# Design review: a minibinder against a Methylophaga chalcone isomerase domain-containing protein

The binder covers a patch of the target where hydrophobic side chains from strands and loops lie beside a helical face, with charged residues around the edge. The target is a chalcone isomerase domain-containing protein from Methylophaga, and the 63-residue binder meets it mainly through its second helix. All structures and outcomes here are computed, and no affinity has been measured.

Target sequence: MIKQLSLLIGITCFSFSASAEGFPDSISMDGKQLQQCSKTAIKVLKFIDVGQAALFTSDCGKLPNLTSSLQLSFIYHRDFDADDFVEASETLLQRNLTASQYAEIQNELDVFNQSYQSVVEGDRYDIRLNQQGLFLLKNGIQLSHSSSQLLGKHYYQIWFGAKPFNQNLKQALLQTE

Starting binder: MNFGDREEVRRLLEEARKAGMSNASIKLILKIMIEYARENGQEDMAAFLERLLKEVEEEMARQ

Backbone model:
């Protein structure tokens, strides 16, 4: 029996985005567009490549100030355990917040962090903030959501606080010297 | 590129602490360094880095 559908493949030739393996130039959020403001490689000891990060905001001209809707995205070039993300977020928020501020978000943070998964090379996390709160996405699939505006307000201090995860990463993403 | 010697590794981690890295970040970096050392056949360096990792983990547990 002869194939019937093979001739239709050529009609749907779409150009795929060149950023299929990287970050998009912009993202749609709540009917608005966020622009990629910055992208940087993440290296340990200046030579061990561990991934890339990109920051998306509604107004790149406001950097180093962040907008109320934003996304921080990571593409990993090495494997990491779920516990690495949970432990890092807990420790870094404790160091960047007062004890009182941390206590106010701790229960919501604990719930939000339960959905972290291990990543392998090529996986992407998106940490997204909008009017519905804070989201964790893995490869475009939502893993966690918190409607807590207080958690959303503080969570980005992991990367952008006074004692961030990586100072060079903070400076590159916020475009500061 | 391979790591240098143990003293160079200690110096680099000291510089990272001076740059403001937390113990959680140092722990993660050590895990990455151990993996990298093994990928490059530096088993004695990997063993040394595992000892440093245990020291950081113990420091974190002390609160």
């Amino acid at each position: 029996m002869i194939k019937q559908l093979s001739l239709l493949i050529g009609i749907t030739c779409f150009s795929f985005s060149a950023s299929a393996e990287g970050f998009p130039d912009s993202i749609s959020m709540d009917g608005k567009q966020l622009q990629q403001c910055s992208k940087t490689a993440i290296k340990v000891l200046k030579f061990i490549d561990v991934g890339q990060a990109a920051l998306f905001t509604s107004d790149c001209g406001k950097l180093p100030n962040l907008t109320s809707s934003l996304q921080l995205s990571f593409i990993y070039h090495r494997d990491f355990d779920a516990d690495d993300f949970v432990e890092a977020s807990e420790t870094l928020l404790q160091r960047n917040l007062t004890a009182s501020q941390y206590a106010e978000i701790q229960n919501e943070l604990d719930v939000f962090n339960q959905s972290y998964q291990s990543v392998v090379e090529g996986d992407r996390y998106d940490i997204r903030l909008n009017q519905q709160g804070l989201f964790l996405l893995k490869n475009g699939i939502q893993l966690s959501h918190s409607s807590s505006q207080l958690l959303g307000k503080h969570y980005y201090q992991i990367w952008f606080g006074a004692k961030p995860f990586n100072q060079n990463l903070k400076q590159a993403l916020l475009q500061t010297e | 590129m391979n790591f240098g010697d143990r003293e160079e590794v200690r110096r680099l981690l000291e510089e990272a602490r001076k740059a403001g890295m937390s113990n959680a970040s140092i722990k993660l970096i050590l895990k990455i360094m151990i993996e990298y050392a093994r990928e490059n056949g530096q088993e004695d360096m990997a063993a040394f880095l595992e000892r440093l990792l245990k020291e950081v983990e113990e420091e974190m547990a002390r609160q």

Each candidate is made from the best design so far and compared with it. Mutations are always in the binder.

Candidate 1. Between the starting design and the Tyr36→Leu variant, neither is predicted to be the better binder. Tyr36, on helix 2, packs against target Phe47 and Ile48, whereas leucine meets target Arg78 in a shifted pose. Binder Leu12 also moves from target Leu45 to Phe47, which may compensate. Tyr36 stays.

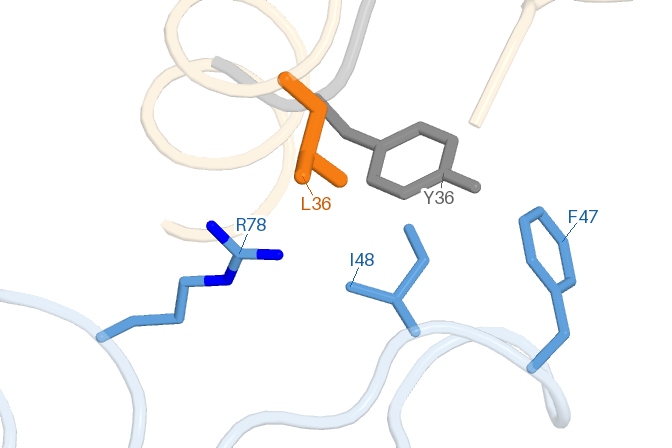
Tyr36→Leu with target Phe47, Ile48 and Arg78; in close-ups the old side chain is gray, the new one orange and target residues blue. Throughout, dashed lines are the polar contacts of just the one model drawn; only those that persist from model to model count as bonds in the text.

Candidate 2. With Ile32→Glu, the binder is predicted to hold the target far more loosely. Ile32, in the middle of helix 2, sits against target Val44, Val50 and Phe80, and the variant has no reliable pose. Burying a carboxylate among these nonpolar groups is probably too costly.

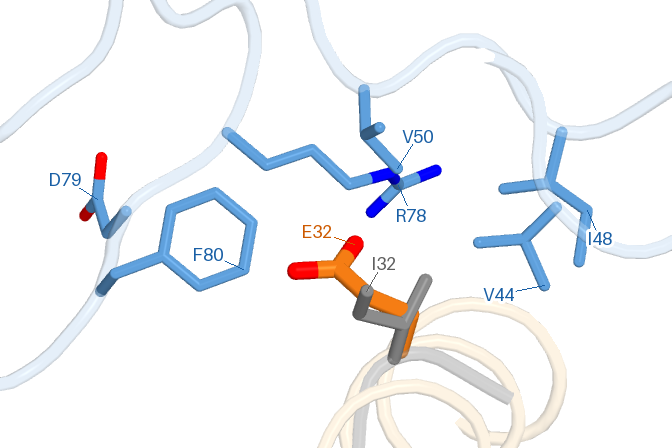
Ile32→Glu, overlaid on the earlier pose, with target Val44, Val50 and Phe80.

Candidate 3. If Glu39→Leu is made, affinity is expected to decrease. Glu39, late in helix 2, forms a salt bridge with target Arg78. Leucine cannot supply that charge pairing, which may be why the variant finds no dependable placement.

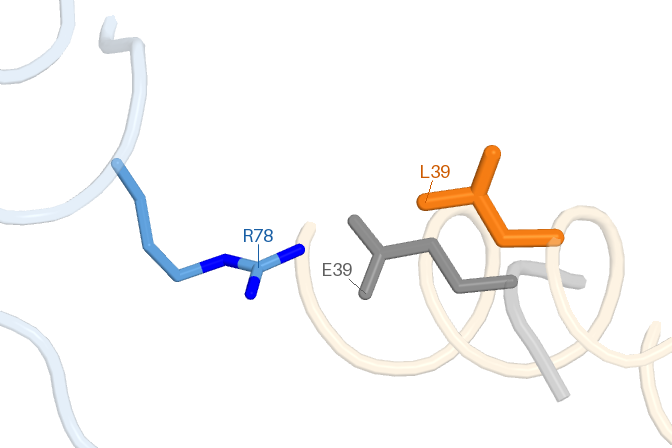
Glu39→Leu with target Arg78.

Candidate 4. With Ser22→Ala and Lys31→Thr together, the predicted grip loosens and the pose becomes uncertain. Ser22, in the loop before helix 2, only grazes target Leu92 and Arg95, while Lys31 forms salt bridges with target Asp81 and Asp84. Losing those bridges is a plausible cause, but the mutations are not tested separately.

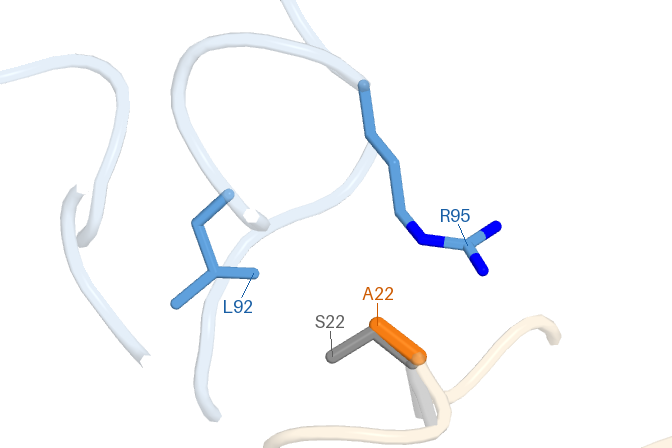
Ser22→Ala, overlaid on the earlier pose, with target Leu92 and Arg95.

Candidate 5. Between the Glu39→Arg variant and the best design so far, the latter is the better predicted binder. The salt bridge partner of target Arg78 gives way to a like charge, and no convincing pose emerges. Together with the leucine result, this suggests that position 39 needs a negative charge.

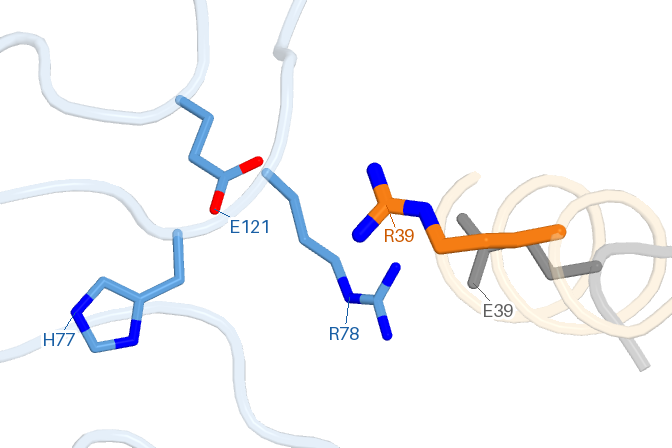
Glu39→Arg with target His77, Arg78 and Glu121.

Candidate 6. Carrying Ala24→Ser and Met60→Lys, the binder is modelled as binding more loosely, with no settled pose. Ala24, early in helix 2, packs against target Thr91, and Met60, on helix 3, just brushes target Glu87. A hydroxyl may suit the close contact at 24 poorly, though either mutation could be responsible.

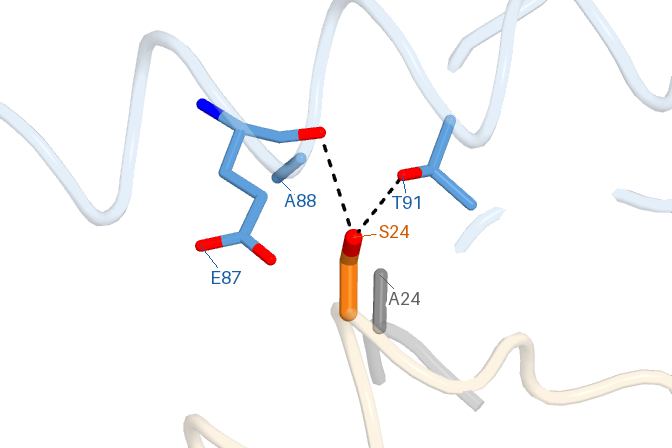
Ala24→Ser with target Glu87, Ala88 and Thr91.

Candidate 7. After Leu28→Glu, predicted affinity falls sharply. Leu28, on helix 2, lies against target Phe80, Phe165 and Asp84, and the variant cannot be placed with confidence. Glutamate would put a charge between aromatic rings and beside another acid, probably paying for both desolvation and repulsion.

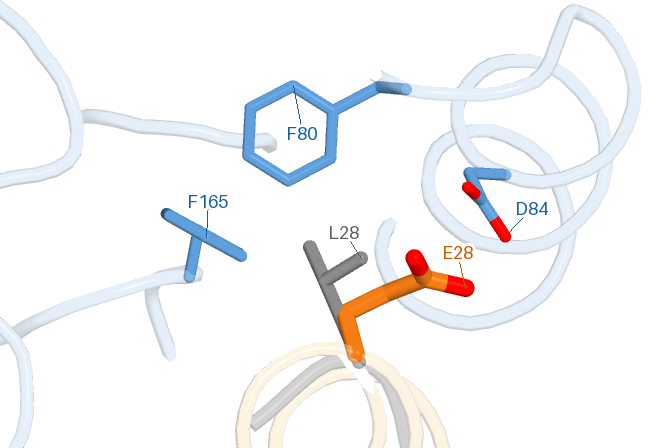
Leu28→Glu, overlaid on the earlier pose, with target Phe80, Asp84 and Phe165.

Candidate 8. The Ser22→Pro variant has a tighter predicted grip. Where serine only skims target Leu92 and Arg95, proline packs against Thr91 and Arg95. Its ring adds nonpolar surface and may also stiffen the loop leading into helix 2. Pro22 is carried forward.

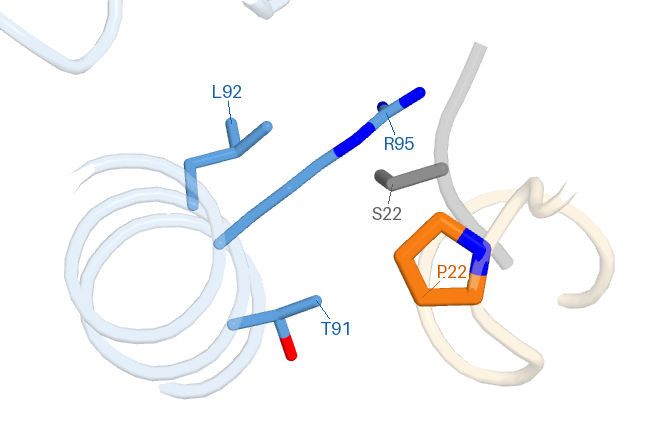
Ser22→Pro with target Thr91, Leu92 and Arg95.

Candidate 9. Between the variant with Lys31→Asn and Ile32→Trp and the best design so far, the latter is predicted to bind far better. The variant has no trustworthy pose. Asparagine gives up the salt bridges to target Asp81 and Asp84, and tryptophan may overfill the space among target Val44, Ile48, Val50 and Phe80. Their shares in the loss are unknown.

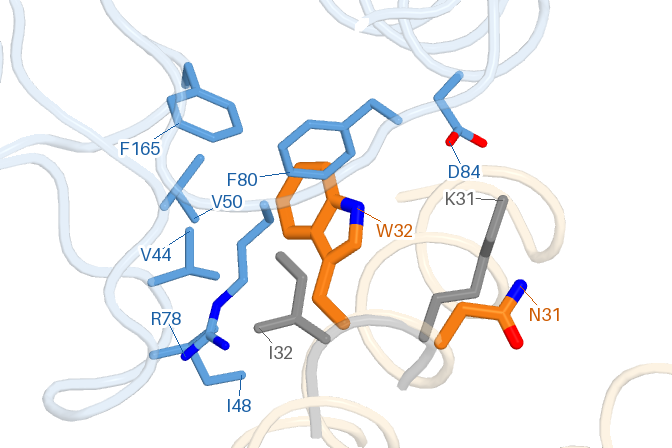
Lys31→Asn and Ile32→Trp with target Val44, Ile48, Val50, Phe80 and Asp84.

Candidate 10. With Ile32→Val, the binder is predicted to bind more tightly. Valine keeps isoleucine's partners, target Val44, Ile48, Val50 and Phe80, so the contacts alone do not explain the gain. A snug hydrophobic site that prefers slightly less bulk would fit all the substitutions tried here. Val32 is kept.

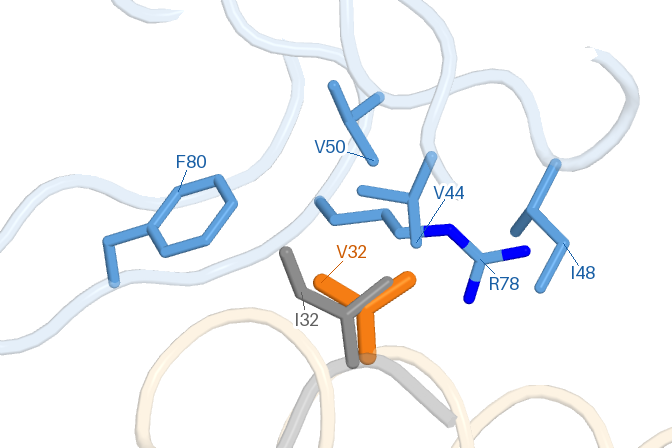
Ile32→Val with target Val44, Ile48, Val50 and Phe80.

Candidate 11. If Met1→Gln is made, affinity is expected to increase. Both residues, at the binder's N-terminus, rest against target Phe47, and binder Leu12 picks up a contact with target Leu45. These small differences offer no clear cause. Gln1 is carried forward.

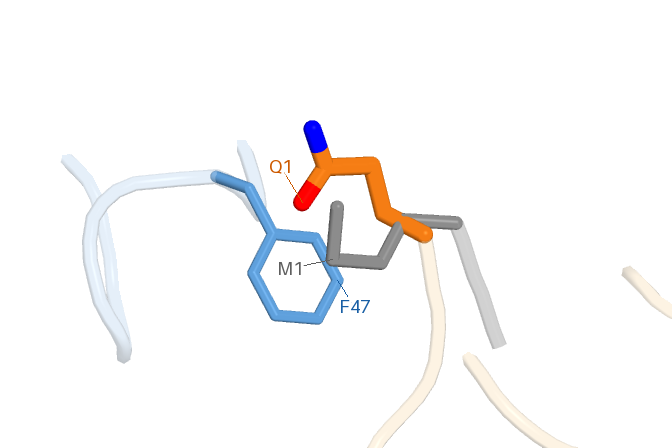
Met1→Gln with target Phe47.

Candidate 12. With Met21→Glu and Ser25→Ile together, the modelled grip tightens. Loop residue Met21 hardly reaches target Arg95, whereas glutamate forms a salt bridge with it. Ser25, on helix 2, has no steady contact in the best design so far, whereas isoleucine packs against target Ala88 and Leu92. Binder Ala24 also gains target Glu87, while the backbone of binder Gly20 loses a hydrogen bond to Arg95. Either new side chain could drive the gain, and both are kept.

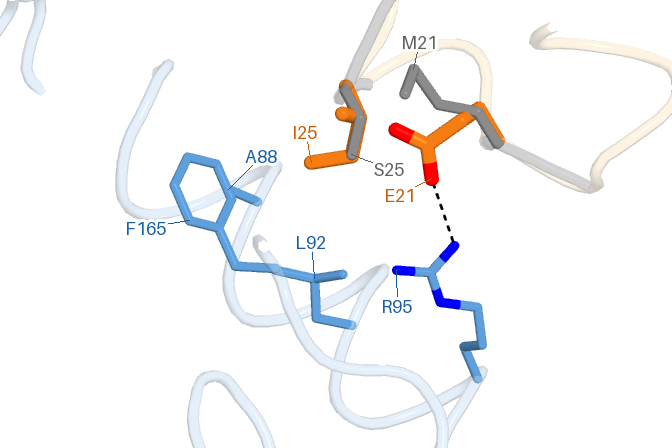
Met21→Glu and Ser25→Ile with target Ala88, Leu92 and Arg95.

Candidate 13. Between the Met33→Ile variant and the best design so far, prediction favors the latter. Both side chains, on helix 2, pack against target Leu45, but the variant loses the contacts of binder Leu12 with Leu45 and of binder Ile29 with target Val44. The stiffer, β-branched isoleucine may disturb the packing around it.

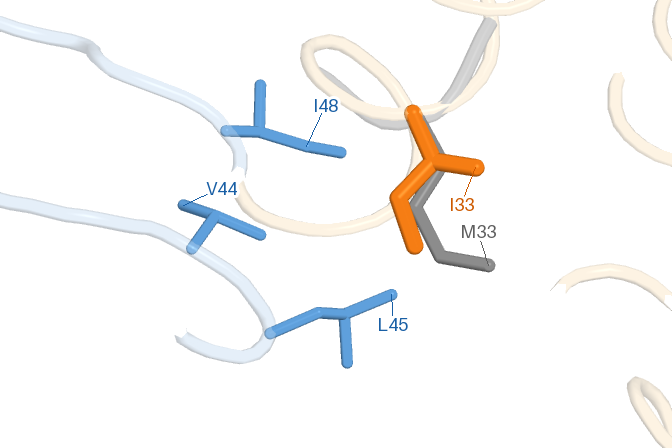
Met33→Ile with target Val44, Leu45 and Ile48.

Candidate 14. With Glu39→Asp, the binder is predicted to bind about as well as before. The shorter acid still forms the salt bridge with target Arg78, so charge appears to matter more than length. Glu39 stays.

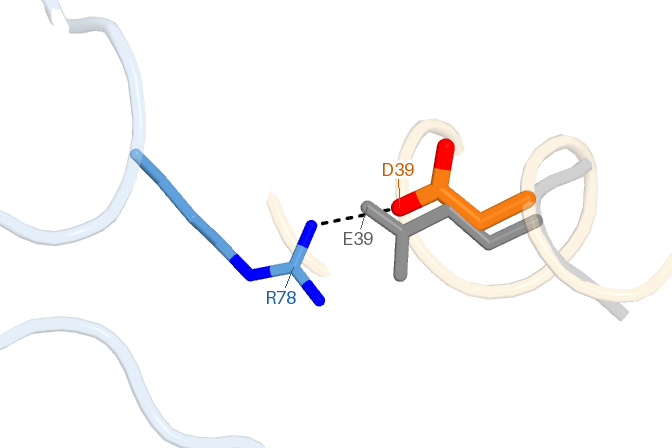
Glu39→Asp with target Arg78.

Candidate 15. After Glu35→Ala, affinity is expected to stay roughly level. Glu35, on helix 2, both packs against target Arg78 and forms a salt bridge with it, while alanine scarcely reaches it. The bridge seems dispensable, perhaps because binder Glu39 also pairs with that arginine. The mutation is not kept.

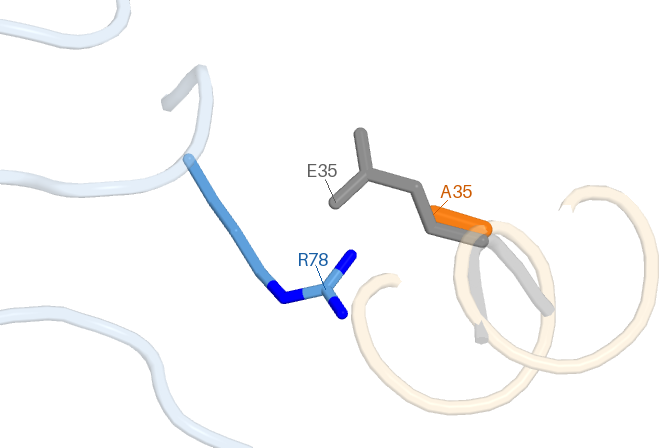
Glu35→Ala with target Arg78.

Candidate 16. The predicted grip of the Glu35→Gly variant neither tightens nor loosens appreciably. Glycine likewise gives up the bridge and nearly all contact with target Arg78, while binder Lys31 gains packing against target Asp84. The side chain at 35 again appears to add little. Glu35 remains.

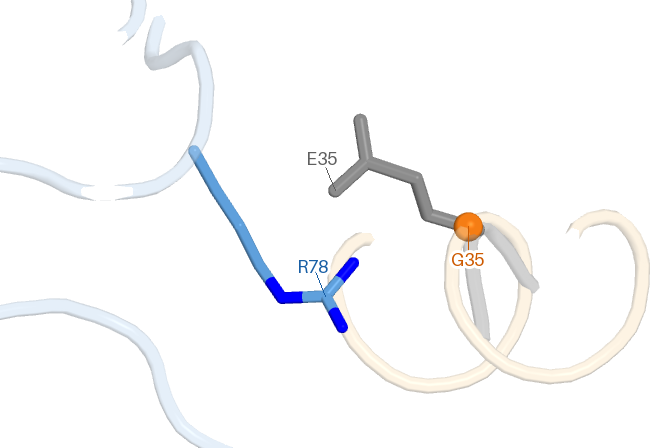
Glu35→Gly with target Arg78.

Candidate 17. Between the Ile25→Phe variant and the best design so far, the latter is the stronger predicted binder. Phenylalanine leaves isoleucine's partners, target Ala88 and Leu92, for target Phe165. Binder Leu28 loses its own contact with Phe165, and binder Ala24 loses target Glu87. The ring seems to compete with a neighbor while vacating a useful site.

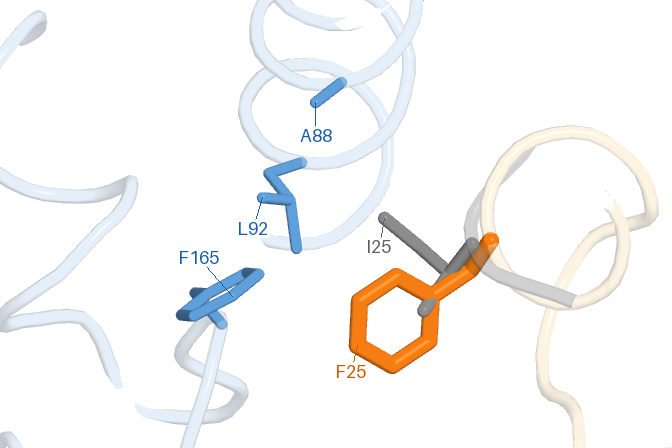
Ile25→Phe with target Ala88, Leu92 and Phe165.

Candidate 18. Carrying Ala24→Ile and Met33→Ile, the binder is predicted to bind more loosely. Ile24 adds target Ala88 to alanine's contacts with Glu87 and Thr91, and Ile33 adds target Val44 to Leu45. Among other shifts, binder Ile25 trades target Ala88 for Phe165, and binder Lys27 switches its salt bridge from target Glu87 to Asp84. Met33→Ile is unfavorable alone, so Ile24 cannot be singled out, but it does not rescue the design.

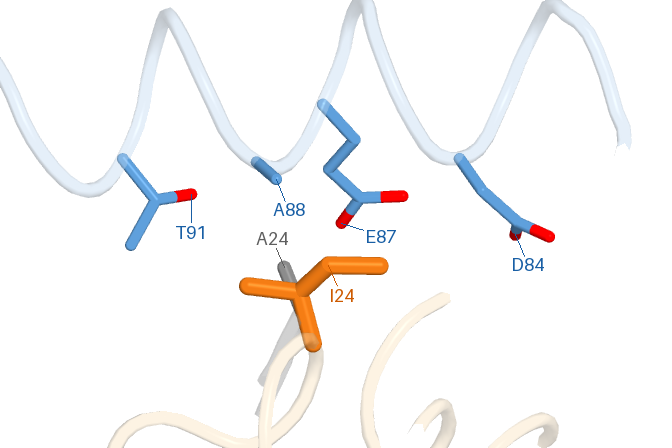
Ala24→Ile with target Asp84, Glu87, Ala88 and Thr91.

Candidate 19. If Leu12→Arg is made, predicted affinity stays about the same. Leu12, on helix 1, packs against target Leu45, whereas arginine makes no lasting contact. This contact seems peripheral, which makes it a doubtful explanation for the results of candidates 11 and 13. Leu12 stays.

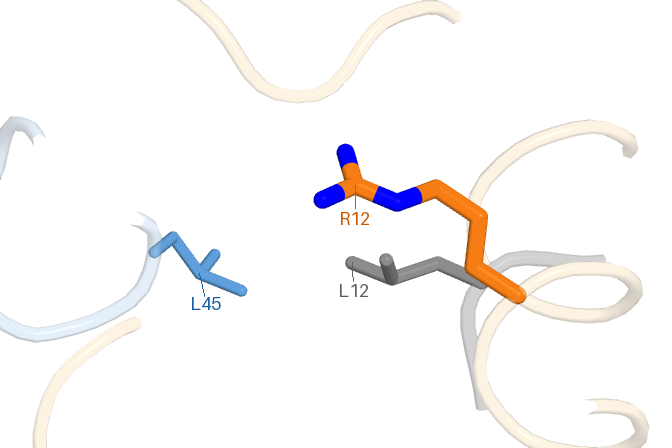
Leu12→Arg with target Leu45.

The best design overall is candidate 12, which carries Met1→Gln, Met21→Glu, Ser22→Pro, Ser25→Ile and Ile32→Val. It is predicted to bind far better than the starting design, and its interface is modelled with confidence.

Final binder: QNFGDREEVRRLLEEARKAGEPNAIIKLILKVMIEYARENGQEDMAAFLERLLKEVEEEMARQ

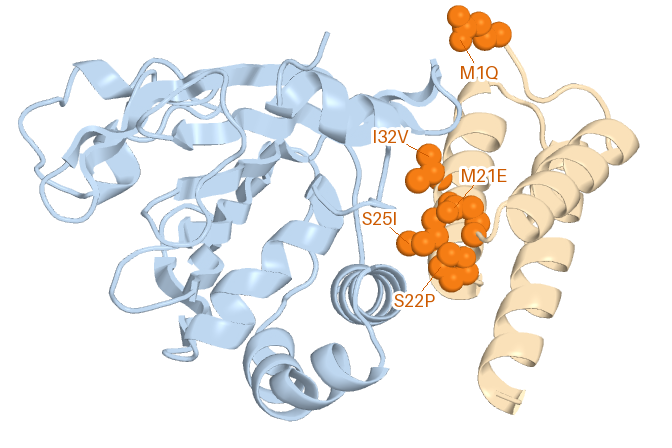
The final complex, with the target pale blue, the binder pale orange and side chains that differ from the start as orange spheres.

The predictions favor a hydrophobic center on helix 2: Leu28 against target Phe80 and Phe165, and a compact valine at 32 among target Val44, Ile48, Val50 and Phe80. Beside it, they prefer methionine to isoleucine at 33, over target Leu45. Toward the target's helical face, they favor Pro22 against Thr91 and Arg95, along with the pair of Ile25 on Ala88 and Leu92 and Glu21 opposite Arg95. Glutamine is preferred to methionine at position 1, for unclear reasons.

At the edge, the predictions call for an acid of either length at 39, facing target Arg78. Lys31, opposite target Asp81 and Asp84, and the small Ala24 look worth retaining, though both are changed only alongside other mutations. Positions 12, 35 and 36 tolerate the substitutions tried. The changes to avoid, on these predictions, are an acid at 28 or 32, a neutral or positive side chain at 39, β-branching at 33, and an aromatic ring at 25 or, less certainly, at 32.